Mutations in a minibinder designed against a RelE/ParE family toxin

The target was a bacterial RelE/ParE family toxin from a type II toxin-antitoxin system. The site comprised an exposed strand and neighboring helical surface, with nonpolar side chains set among polar and charged ones. All structures and binding effects described here were computed, and none was measured in a laboratory.

Target sequence: MSYRIEWLRSAVRELNALPVPVAMRIGEAVGRLAEKPRPSGCKKLTGHKDLWRIRIGNYRVIYFIGDAIKLVRIEKVSDRKDAYR

Starting design: MSLKKKFKKELKKLYKKFEKLSNEILDFAKENGVISNRLVNALIEVAYILQEIYYYLKKGGNNPEKIKKLIKEFKKKVKKYEKILKEEKKKNQ

Predicted structure:
């Protein structure tokens, strides 16, 4: 059963500020989280319960995974410099 | 020259429409806290077509049938977005 994906308002605002080709690649990668919320190359963020990160080019997507309710919530889209390392 | 000016004015109208859709999704999120992936992807699809129109015109494209087809695709993606937004507003009420 696939995960439902939702976005925080702030994450959508960040996405809207990106060049369209980047936003499209992020949207595609996020869509894949519905079937595989922990894809190859994802990392769990230290010090943050249930927060994960994937990379798309120079950008990172920070998301929450709620396995019990089959939820992925996109919380941040940012430049790699400003994201959790 | 006047054709180039007409295309620039038309492109500006499409950007204004996209800006309105972008504001609508954020306003909806104010009331609901979150935005569905389905609605976000629909907005990205509108943005993608808008970019295709922009680059076609920037590279000197002037084929009226190609431009008409791209604008038709833009309107199709806008209608898809508007349908999804309407459906999601019903769910939250």
């Amino acid at each position: 059963m696939s995960y439902r994906i939702e976005w925080l308002r702030s994450a959508v605002r960040e996405l809207n500020a990106l060049p369209v080709p980047v936003a499209m690649r992020i949207g595609e990668a996020v869509g894949r989280l519905a079937e595989k919320p922990r894809p190859s190359g994802c990392k769990k963020l230290t010090g943050h319960k249930d927060l994960w990160r994937i990379r798309i080019g120079n950008y990172r997507v920070i998301y929450f995974i709620g396995d019990a309710i089959k939820l992925v919530r996109i919380e941040k889209v940012s430049d790699r410099k400003d994201a959790y390392r | 020259m006047s054709l180039k000016k007409k295309f620039k004015k038309e492109l500006k109208k499409l950007y204004k429409k996209f800006e309105k859709l972008s504001n609508e999704i954020l306003d909806f999120a104010k009331e609901n806290g979150v935005i569905s992936n389905r609605l976000v992807n629909a907005l990205i699809e509108v943005a993608y077509i808008l970019q295709e129109i922009y680059y076609y015109l920037k590279k000197g494209g002037n084929n009226p049938e190609k431009i008409k087809k791209l604008i038709k695709e833009f309107k199709k993606k806008v209608k898809k977005y508007e349908k999804i937004l309407k459906e999601e507003k019903k769910k939250n009420q």

The 93-residue binder met the site with its first helix, its second helix and the loop between them. Each mutant was built on, and compared with, the best design up to that point, called the working design.

S22Y, in the binder's first helix, raised predicted affinity greatly. The serine had formed a hydrogen bond with target N16, whereas the tyrosine lay against that residue. Elsewhere, binder Y48 reached target V20 and binder L26 lost contact with target V12. A broad ring probably covered more surface than the small serine could, outweighing the lost bond. This mutant became the working design.

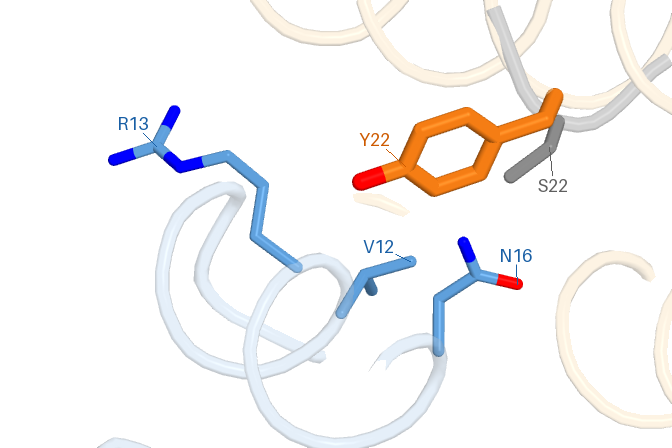
S22Y beside target V12, R13 and N16, with the old side chain in gray, the new one in orange and target residues in blue. Dashes in these pictures mark polar contacts in a single prediction; only those that persist from model to model count as bonds in the text.

L14R+N37M came out behind in the prediction and was dropped. Position 14, in the first helix, made no lasting target contact with either side chain. In the second helix, methionine kept the backbone hydrogen bond from position 37 to target I5, gave up the asparagine's bond to W7, and settled against target I5, W7, G27 and V30. Binder L26 lost its hold on target R9, which bonded to binder K30 and G33 instead, and binder Y22 switched from packing to hydrogen bonding with N16. These mixed changes did not clearly explain the decline.

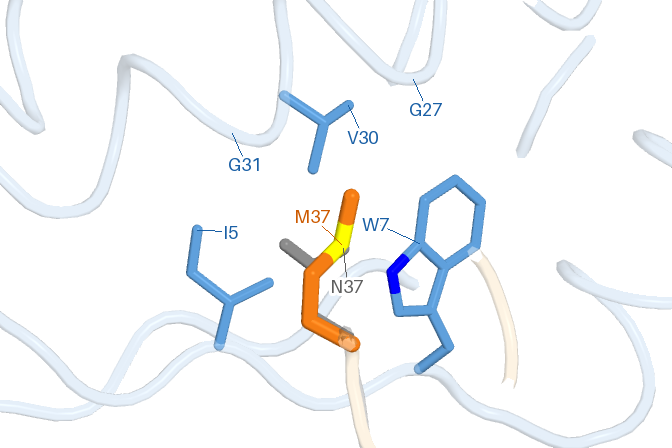
N37M with target I5, W7, G27, V30 and G31.

With I35M, in the loop, predicted affinity fell sharply. The isoleucine had paired its backbone with target W7 and rested its side chain on target V12, but the mutant could not be placed reliably on the target. Isoleucine branches at the beta carbon and favors an extended backbone, so the flexible, unbranched methionine may have supported that pairing less well. The isoleucine was kept.

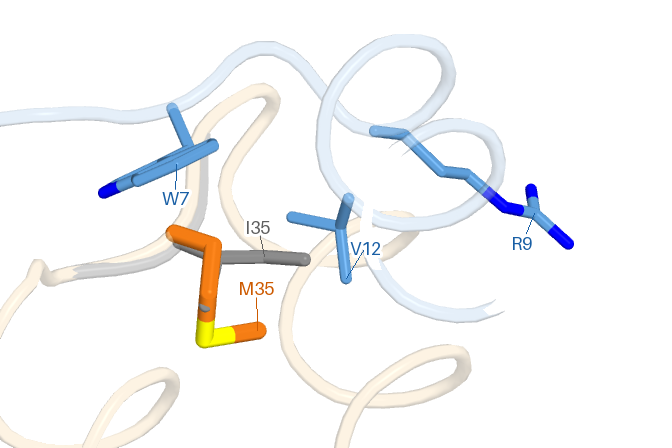
I35M near target W7, R9 and V12.

L26V+G33M+V34P also finished far behind in the prediction and was discarded. Binder L26 had lain against target R9 and R13, V34 had touched target E6, and G33 had only grazed the site. No dependable bound structure emerged. Valine shortens the reach from the first helix, while losing a glycine and adding a proline restricts the loop, and any of these could have been responsible.

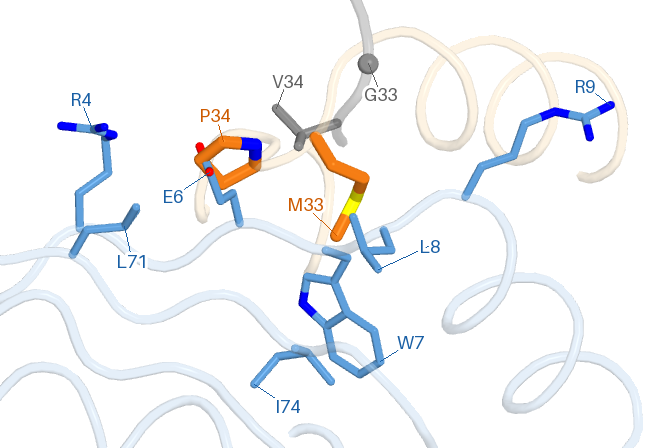
V34P and G33M, laid onto the earlier design's pose, near target E6, W7, L8 and R9.

Y22Q+L26H+Q51N caused a large fall in predicted affinity and was not kept. The original residues had covered target N16, the R9 and R13 pair, and V20, respectively, and the mutant's binding position was uncertain. More polar side chains at 22 and 26 and a shorter one at 51, in the second helix, plausibly weakened packing across the site.

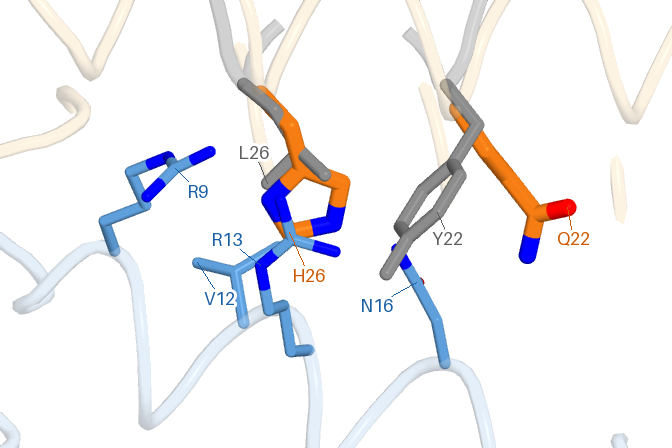
L26H and Y22Q with target R9, V12, R13 and N16.

For F18L+S36Y+I44L, the prediction put the mutant far behind, and the working design stayed unchanged. F18 in the first helix and S36 in the loop had hardly met the target, while I44 in the second helix had rested on target L15 and M24. With no credible model of the new complex, the contacts could not identify the cause.

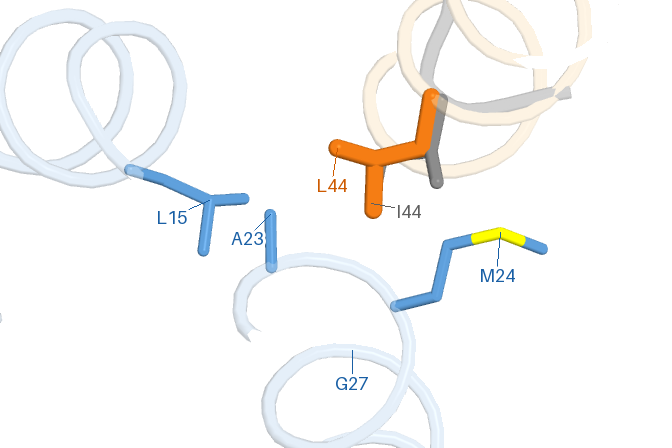
I44L beside target L15, A23, M24 and G27.

V34T+N37M+I44L raised predicted affinity. Threonine, similar in shape to valine but carrying a hydroxyl, formed a hydrogen bond with target E6 and packed against E6 and W7. Binder M37 again lay across target I5, W7, G27 and V30, and binder L44 added target A23 to its L15 and M24 contacts. Both the new bond and the wider nonpolar coverage could have contributed. N37M and I44L had each appeared in a losing mutant, so their effects evidently depended on, or were masked by, the accompanying mutations. All three were carried forward.

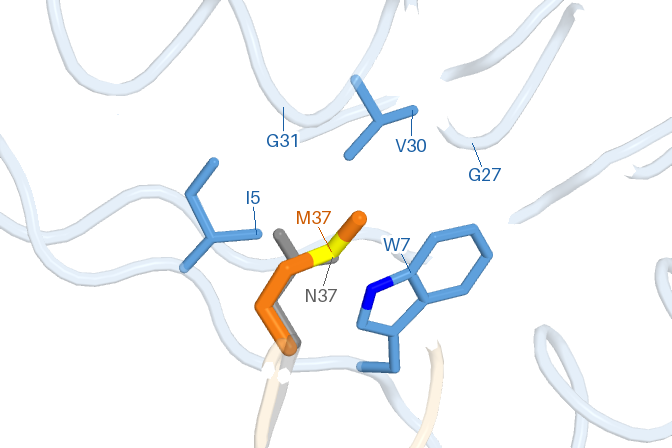
N37M against target I5, W7, G27, V30 and G31.

Predicted affinity dropped steeply with L26F+M37K, which was set aside. No trustworthy binding arrangement was found. Lysine would bring a charge into the nonpolar patch that M37 had occupied around target I5, W7 and V30, and phenylalanine might have been too bulky beside target R9 and R13. The two effects could not be separated.

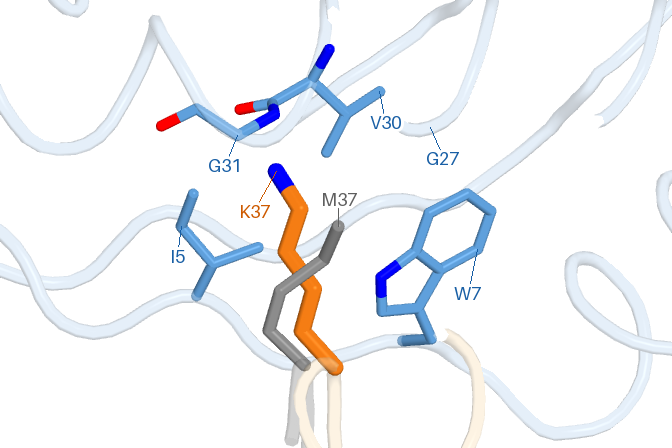
M37K, laid onto the earlier design's pose, with target I5, W7, G27, V30 and G31.

I35V+L43F came out ahead in the prediction. Valine preserved beta branching and the backbone bond to target W7, although it no longer reached V12. In the second helix, F43 met target N16, where the leucine had made no consistent contact. Binder I25 and L26 now covered V12, binder Q51 reached target P21, and binder K30 moved away from the similarly charged target R9. The gain may have come from the added ring, the adjusted fit or both. This mutant became the working design.

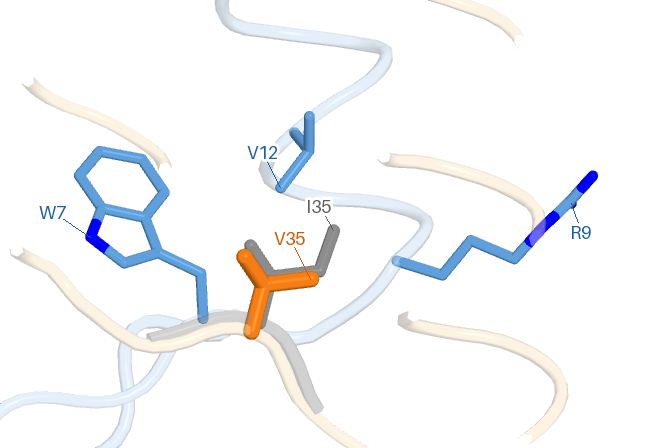
I35V near target W7, R9 and V12.

F18H+Y22Q lowered predicted affinity by a wide margin and was rejected. Glutamine only brushed target N16, which the tyrosine had covered, and histidine lost the marginal contact that F18 had made there. The result agreed with the earlier benefit of a ring at 22, although the change at 18 might also have disturbed the binder's own packing.

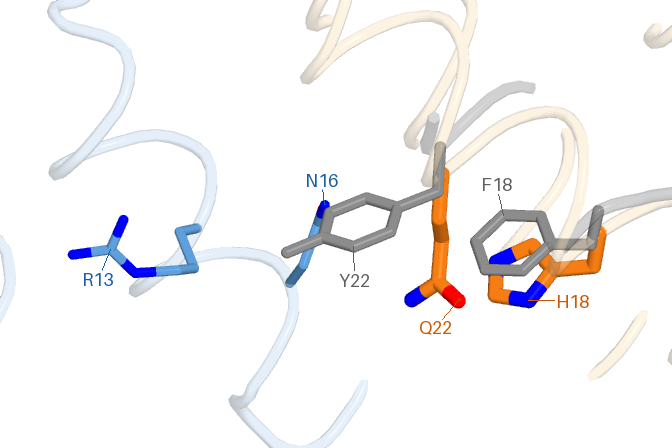
Y22Q and F18H beside target R13 and N16.

I25T+G33N+T34A fell behind in the prediction and was not retained. In the first helix, threonine lost the isoleucine's contact with target V12. Alanine at 34 still touched target E6 but gave up the hydrogen bond, along with packing on target W7 and R73. Position 33 stayed peripheral, and binder Q51 slipped off target P21. The smaller side chains at 25 and 34 offered the likeliest explanation.

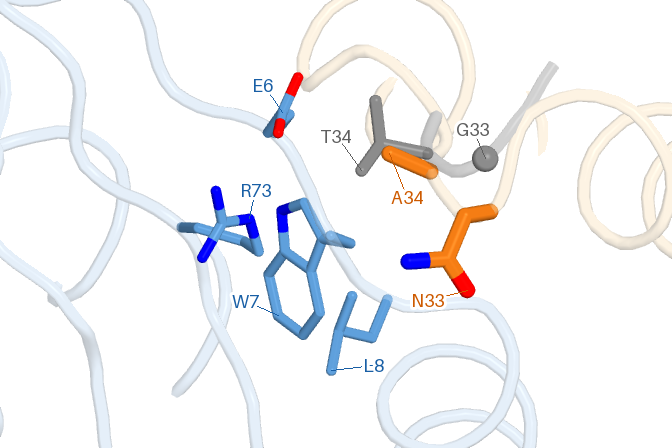
T34A and G33N with target E6, W7, L8 and R73.

With V35L+F43M+Y48Q, predicted affinity fell substantially, so the working design was kept. The binder shifted on the target, and L35, lacking beta branching, no longer made the backbone bond to target W7. Methionine at 43 left target N16, while glutamine at 48 scarcely reached target M24, where the tyrosine had covered both V20 and M24. Contacts with target V12 and P21 were lost too. Weakening the loop and second helix together probably let the binder slide.

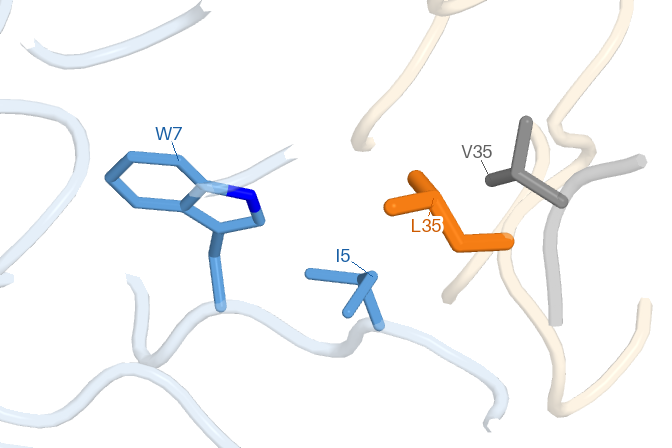
V35L near target I5 and W7, with the old binder laid onto the new pose.

V35E+V40E+L44F ended far behind in the prediction and was discarded. Its position on the target could not be established. Both valines had adjoined target W7, V35 through its backbone and V40 by packing from the second helix, and glutamates would be costly to bury there. Phenylalanine might also have crowded the space that L44 had filled by target L15 and M24.

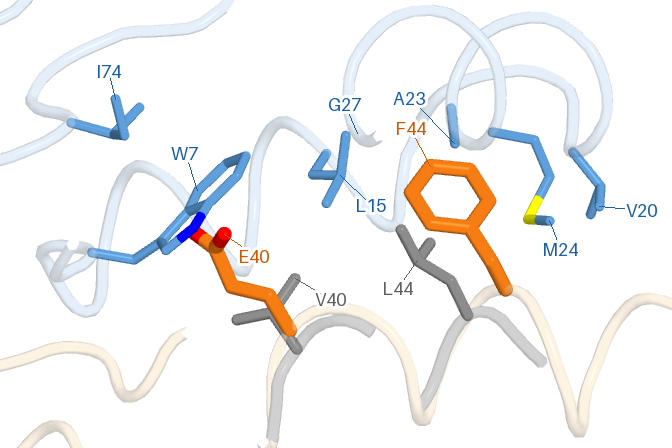
L44F and V40E, laid onto the earlier design's pose, near target W7, L15, A23 and M24.

Predicted affinity rose with L14R+E45M+Q51Y. In the second helix, M45 packed against target M24, which the glutamate had not engaged, and Y51 took over the glutamine's contacts with target V20 and P21. Both mutations put more hydrophobic surface against nonpolar target residues, a plausible source of the gain. Binder R14 again had no stable contact, leaving its role unclear. All three entered the working design.

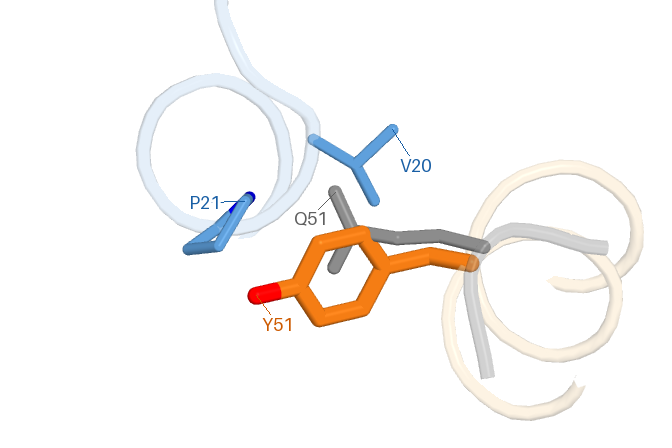
Q51Y against target V20 and P21.

F18R+V40P+A47E brought a large drop in predicted affinity and was not adopted. No reliable complex was obtained. Proline could have distorted the second helix where V40 met target W7, glutamate would put a charge near target V20, and arginine removed a ring that may have supported the binder's fold.

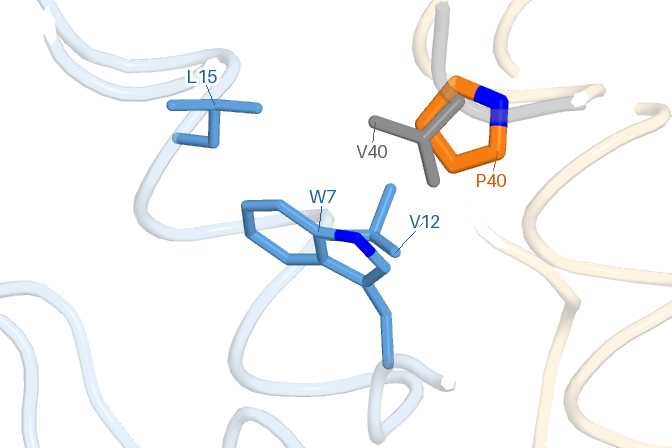
V40P with target W7, V12 and L15.

M37L left predicted affinity essentially unchanged. Leucine retained the backbone bond and packing with target I5 and touched target G31 in place of W7, G27 and V30, while binder M45 lost target M24. The position appeared to accept either nonpolar side chain, and the methionine was kept.

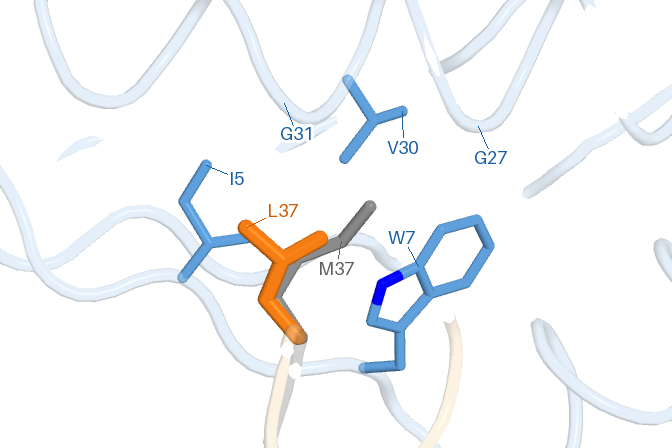
M37L with target I5, W7, G27, V30 and G31.

The best design overall carried L14R+S22Y+V34T+I35V+N37M+L43F+I44L+E45M+Q51Y. It came out far ahead of the starting design in the prediction, and its interface was modelled with confidence.

Final design: MSLKKKFKKELKKRYKKFEKLYNEILDFAKENGTVSMRLVNAFLMVAYILYEIYYYLKKGGNNPEKIKKLIKEFKKKVKKYEKILKEEKKKNQ

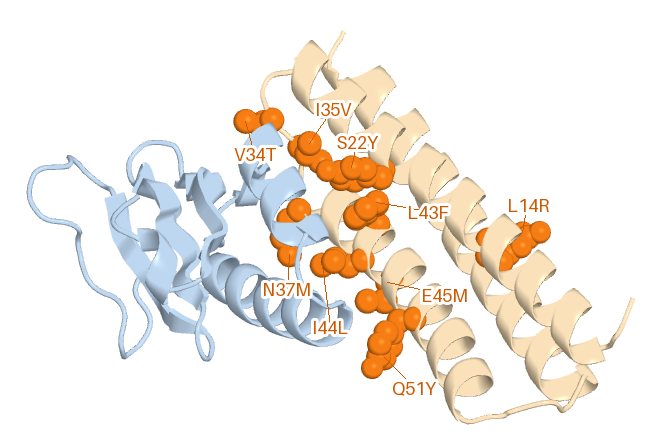
The final complex, with the target in pale blue, the binder in pale orange and side chains that differ from the start as orange spheres.

For this target, the predictions favored backbone pairing with the exposed strand, flanked by largely nonpolar packing. Binder positions 35 and 37 made the backbone bonds to target W7 and I5. Position 35 suited beta-branched valine or isoleucine, 37 suited methionine or leucine, and threonine at 34 added a bond to target E6. In the first helix, the clearest preference was tyrosine at 22 against target N16 and R13, with I25, L26 and A29 covering target V12 and R9. In the second helix, the favored set was V40 on target W7, F43 on N16, L44 on L15 and A23, M45 and Y48 on M24, and Y51 on V20 and P21.

The predictions disfavored methionine at 35 even on its own. On weaker evidence from combined mutations, they also argued against leucine at 35, charges at 35, 37, 40 or 47, proline at 34 or 40, smaller side chains at 25 or 34, replacing L26, and removing the rings at 18, 22, 43 or 48.